Scientist: The target is a DJ-1/PfpI family protein from Streptomyces, possibly a single domain of it, and the binder is a 63-residue minibinder.

The target sequence is: MAQRTVLLILFDGVQSLDVTGPLEVFAGAELQAPGSYGIRTASLDGAPVRTSSGLTLAPDTSLAAAPAPHTLLVPRRPGAPGARPPP

The starting binder is: GAKIIFAPSKSAKEAEKKFKEFEKEVDEMFPDEDDKKLKKAIKKKSRKTYEKFKKEGWGYEEV

What does the site look like?

Colleague: The target offers a strand from Thr71 to Pro75, a hydrophobic patch including Leu7, Ile9, Phe11 and Leu63, and loops bearing Pro69, Arg76 and Arg77. The binder pairs its first strand with target Leu72 and Val74 and lays its second helix across the patch. All structures and outcomes here are computed predictions, untested by experiment.

Scientist: Each step alters the template, meaning the best design so far. Are T49S and Y60W together likely to strengthen binding?

Colleague: No, they are probably neutral. In the second helix, Ser49 keeps threonine's hydrogen bond to the backbone of target Pro69. Trp60, in the binder's tail, reaches target Arg4 and His70, but binder Glu61 loses its salt bridge to Arg4, perhaps offsetting that. The template stays.

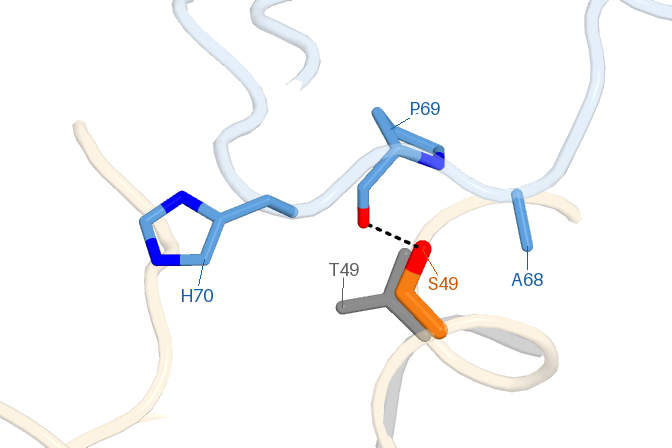
T49S near target Ala68, Pro69 and His70, with the old side chain gray, the new one orange and target residues blue. Throughout, dashed lines are the polar contacts of just the one model drawn; the description keeps to bonds found in a majority of the models.

Scientist: If L38V and K45Y were the only differences from the template, would binding remain the same?

Colleague: No, it is predicted to decrease. Both lie in the second helix. Val38 still touches target Phe11. Tyr45 adds contact with target Leu7 and Leu72 and trades lysine's hydrogen bond to the Leu63 backbone for one to Pro67. However, binder Glu25 loses its salt bridge to target Arg76. Either change could be responsible.

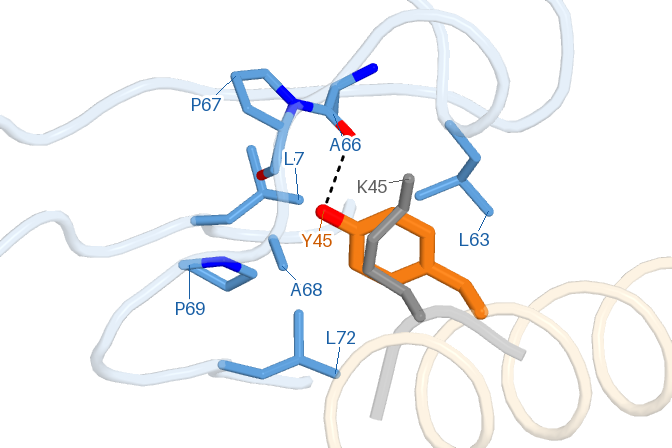
K45Y among target Leu7, Leu63, Ala66, Pro69 and Leu72.

Scientist: Explain what Y60W alone does to binding.

Colleague: It leaves predicted binding about unchanged. Tyr60 has no steady target contact, and tryptophan only grazes target Arg4.

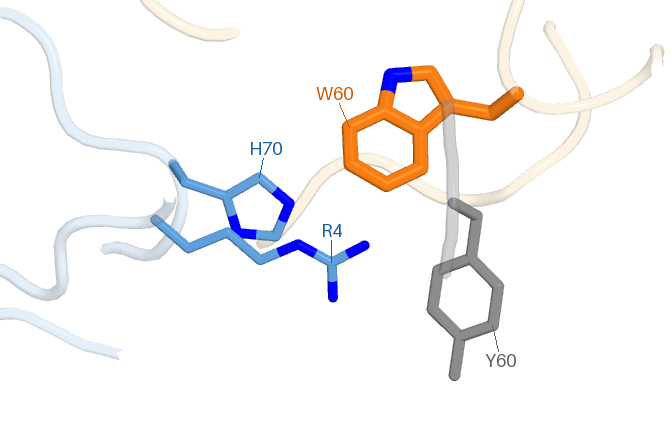
Y60W near target Arg4 and His70, with the old binder laid onto the new pose.

Scientist: Are K3N and E51K likely to strengthen binding?

Colleague: Yes, likely, and this becomes the template. In the binder's strand, Lys3 only brushes the target, whereas Asn3 rests against target Val74. Removing a positive charge near target Arg76 may help. Position 51, in the second helix, makes no steady contact either way, but its contribution cannot be separated out.

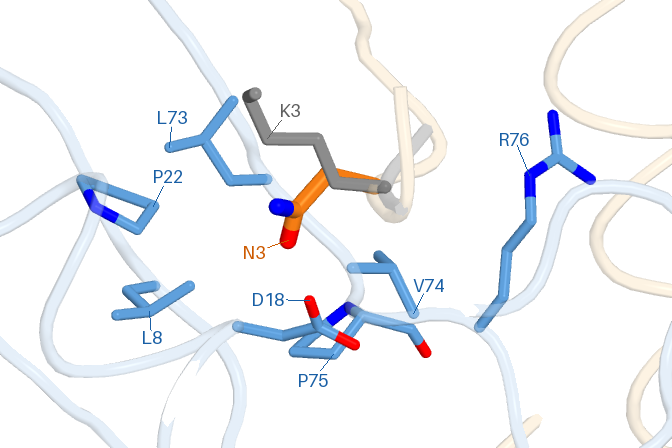
K3N near target Asp18, Pro22, Val74 and Arg76.

Scientist: If Y60W were the only difference from this new template, would binding remain the same?

Colleague: Yes, it is expected to stay about level. Neither aromatic ring holds a target contact, and binder Lys52 slips off target Ala68 at no clear cost.

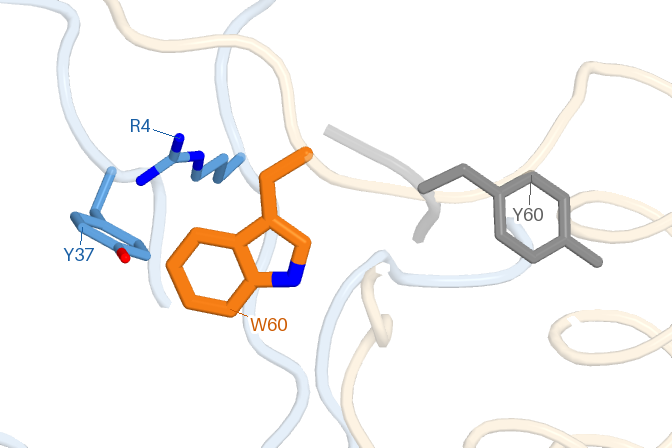
Y60W near target Arg4 and Tyr37, with the old binder laid onto the new pose.

Scientist: Explain what A2G and T49S do.

Colleague: They leave modelled binding about where it is. Near the binder's N-terminus, Gly2 keeps the backbone pairing with target Arg76 and replaces alanine's contact with target Asp18 by a backbone hydrogen bond. Ser49 again bonds to Pro69. Neither is kept.

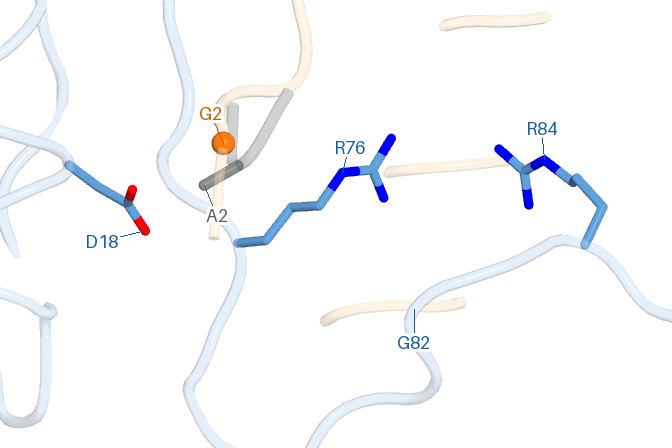
A2G near target Asp18, Arg76, Gly82 and Arg84.

Scientist: Are L38K and I42L likely to strengthen binding?

Colleague: No, they probably weaken it greatly, and no reliable bound arrangement emerges. In the template, Leu38 covers target Phe11, while Ile42, a helical turn away, meets target Ile9 and Val74. A charge on that greasy surface is a plausible cause, though the reshaped side chain at 42 may contribute.

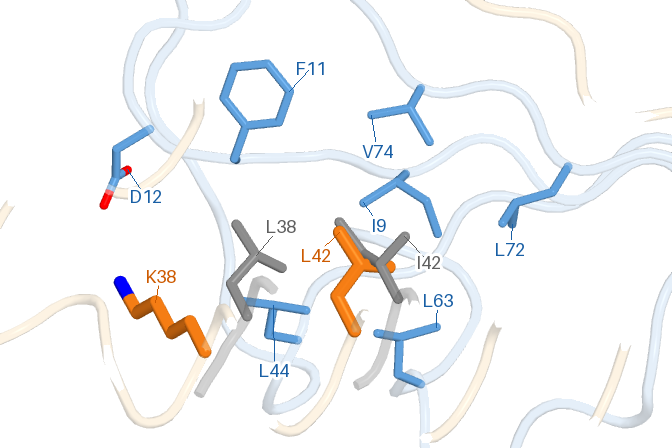
L38K and I42L near target Ile9, Phe11, Leu63 and Val74.

Scientist: With E25D and L38E as the only differences, would binding remain the same?

Colleague: No, it is predicted to fall sharply, again without a trustworthy pose. Position 38 once more brings a charge to Phe11. In the first helix, aspartate may also be too short to preserve Glu25's salt bridge with target Arg76.

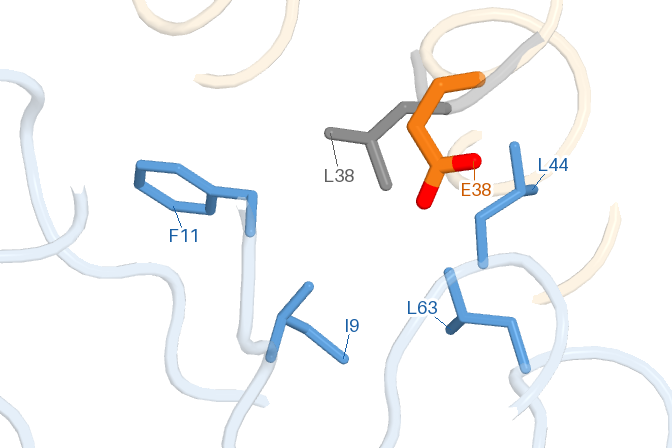
L38E near target Ile9, Phe11, Leu44 and Leu63, with the variant laid onto the earlier design's pose.

Scientist: Explain what M29S and K45M do.

Colleague: They enhance predicted binding, and both enter the template. In the first helix, Ser29 gives up methionine's contacts with target Val74 and Pro75 but hydrogen-bonds to the Arg77 backbone. Met45 loses lysine's hydrogen bonds and extends its nonpolar contact to target Leu7 and Leu72, while binder Lys48 now bonds to the Ala66 backbone. Tyr45 reaches those leucines too, so methionine's flexibility may matter, but neither is tried alone.

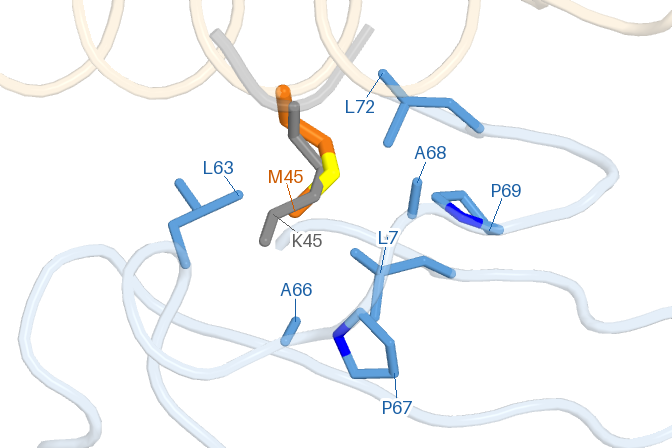
K45M among target Leu7, Leu63, Ala66, Pro69 and Leu72.

Scientist: Are N3R and S46E likely to strengthen binding?

Colleague: No, they probably weaken it. Arg3 gains a salt bridge with target Asp18 and touches Pro22, but forfeits asparagine's hydrogen bond to the Asp18 backbone and its fit against Val74 and Pro75. Like Lys3, it may be too long or too positive here. Position 46, in the second helix, only skims target Leu72, though a charge there could also cost something.

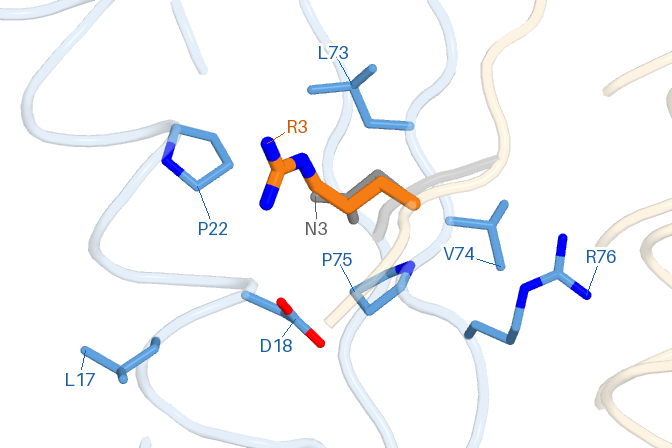
N3R near target Asp18, Pro22, Val74 and Pro75.

Scientist: If E62P were the only difference, would binding remain the same?

Colleague: No, it is predicted to increase, so Pro62 joins the template. Neither residue steadily touches the target, so contacts do not explain this. Proline might stiffen the binder's tail.

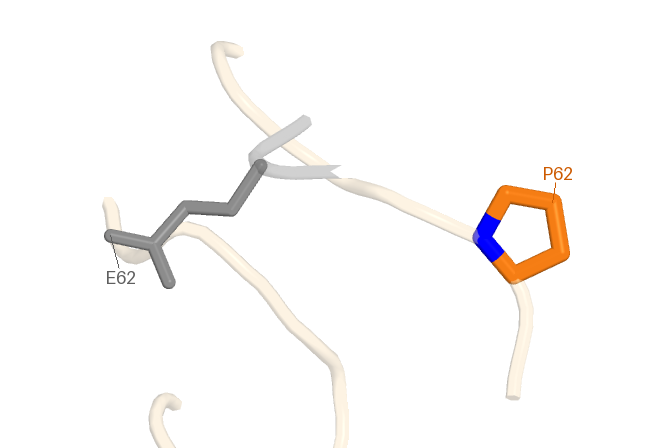
E62P, with the old binder laid onto the new pose and no target residue close enough to draw.

Scientist: Explain what A2G and Y60W do together.

Colleague: They impair predicted binding. Gly2 makes backbone bonds to target Asp18 and Arg76 but lacks alanine's contact with Arg84, and Trp60 holds nothing. Binder Lys48 also lets go of target Ala66 and Ala68. Both changes appear in earlier neutral steps, so the cost may depend on this template.

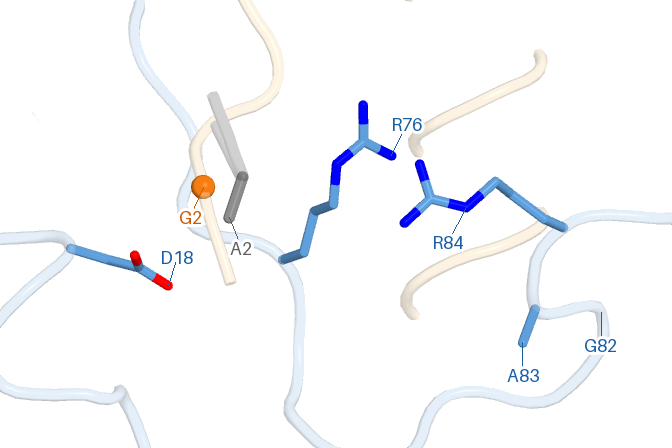
A2G near target Asp18, Arg76, Ala83 and Arg84.

Scientist: Are S11P and Y60W likely to strengthen binding?

Colleague: No, they are probably neutral, and the template stands. Neither loop position engages the target before or after. Contacts shuffle elsewhere: binder Lys48 releases target Ala66, while Thr49 regains its bond to Pro69.

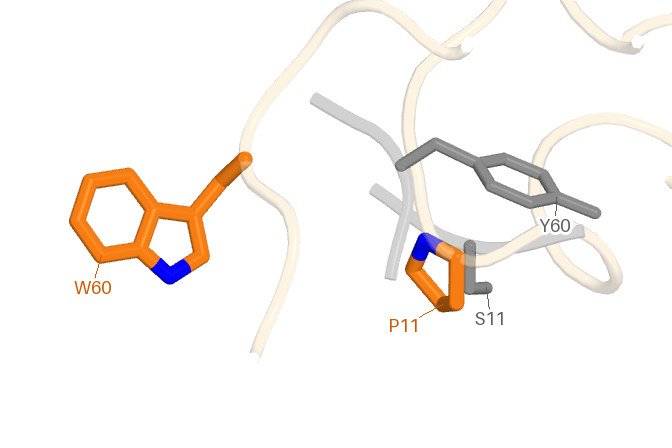
S11P and Y60W, with the old binder laid onto the new pose and no target residue close enough to draw.

Scientist: With only D35E and S46A changed, would binding remain the same?

Colleague: No, it is expected to decrease. In the second helix, Glu35 keeps the salt bridge to target Arg77 but loses aspartate's close packing there, and binder Ala2 and Ser29 lose contacts with Arg76. The longer acid may unsettle this loop. Ala46, like serine, hardly reaches Leu72, but cannot be ruled out.

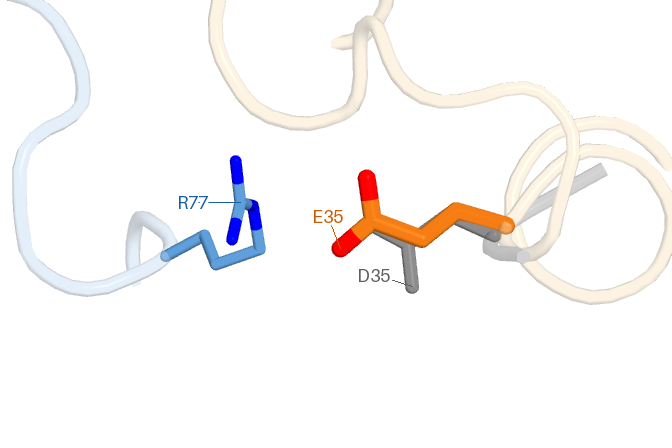
D35E beside target Arg77.

Scientist: Explain what L38W and I42F do.

Colleague: They severely impair predicted binding. Trp38 spreads from target Phe11 to Ile9 and Val74, while Phe42 trades Ile9 for Leu72. Meanwhile, binder Ala2, Ser29 and Asp35 lose contacts with the arginine loop. The rings may be too bulky for the helix to sit as before.

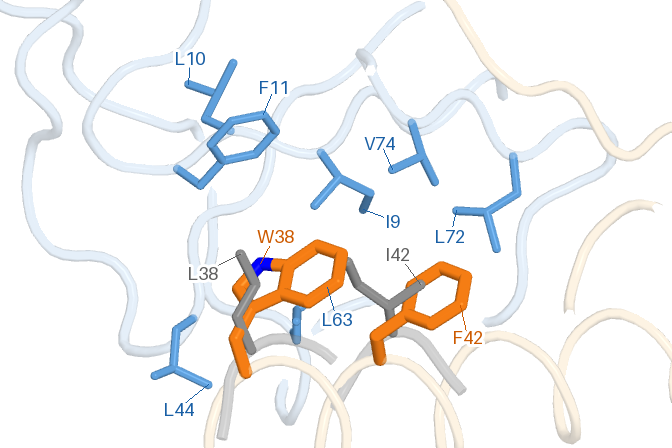
L38W and I42F near target Ile9, Phe11, Leu72 and Val74.

Scientist: Is F6W likely to strengthen binding?

Colleague: No, it probably weakens it. Trp6 keeps the strand's backbone pairing with target Leu72 and adds side-chain contact there, but binder Thr49 and Lys52 lose contact with target Pro69 and Ala68, respectively. The larger ring may nudge the second helix aside.

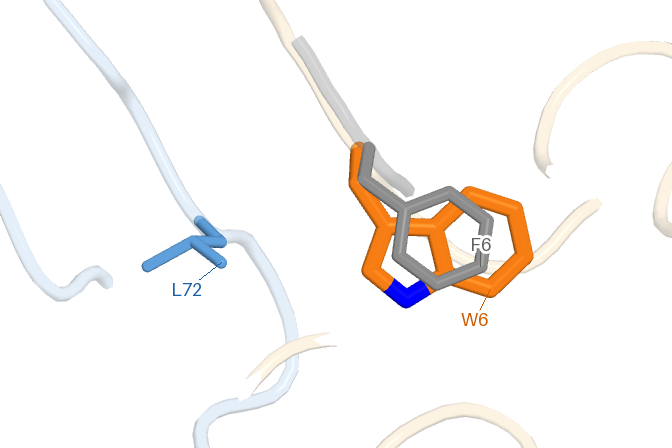
F6W beside target Leu72.

Scientist: If I5V and F6R were the only differences, would binding remain the same?

Colleague: No, it is predicted to drop steeply. Val5 still touches target Leu73 and Arg6 still pairs with Leu72, but binder Ala7 leaves Thr71 and Lys48 leaves Ala66 and Ala68. Phe6 may support the binder's own core in a way neither replacement matches, although Val5 could share the blame.

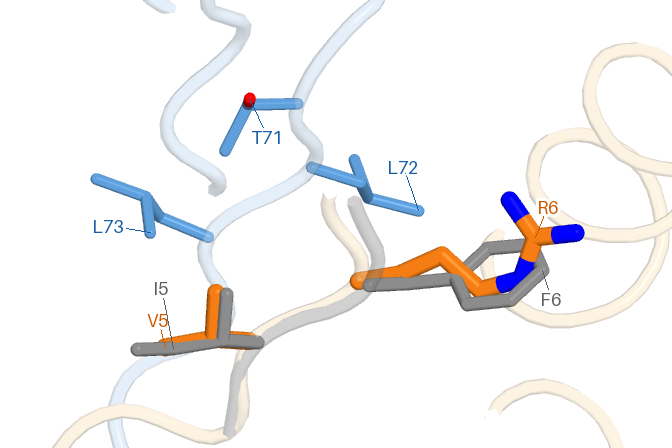
I5V and F6R along target Thr71, Leu72 and Leu73.

Scientist: Which design is best overall?

Colleague: The one carrying K3N, M29S, K45M, E51K and E62P. It is predicted to bind far better than the start, with a confidently modelled interface.

Its sequence is: GANIIFAPSKSAKEAEKKFKEFEKEVDESFPDEDDKKLKKAIKKMSRKTYKKFKKEGWGYEPV

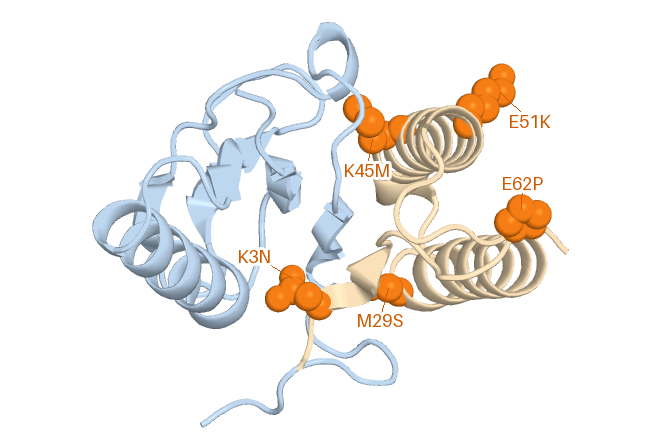
The final complex, with the target pale blue, the binder pale orange and side chains that differ from the start as orange spheres.

Scientist: So what does this target want from a binder?

Colleague: The predictions favor a strand that pairs with target Leu72 and Val74 through binder Phe6 and Ile4, with a short, neutral asparagine at position 3. Over the hydrophobic patch they favor medium-sized aliphatic side chains: binder Leu38, Ile42 and Met45. At the arginine loop, they favor binder Glu25 against target Arg76, and Asp35 and a small, polar Ser29 against Arg77. Away from the interface, they favor proline at 62, while tryptophan at 60 adds nothing.

They argue against charge at 38, large rings at 38 and 42, replacing Phe6, and changing the length of those acids, though most of this rests on paired changes. A new contact appears to offer little when it disturbs existing ones.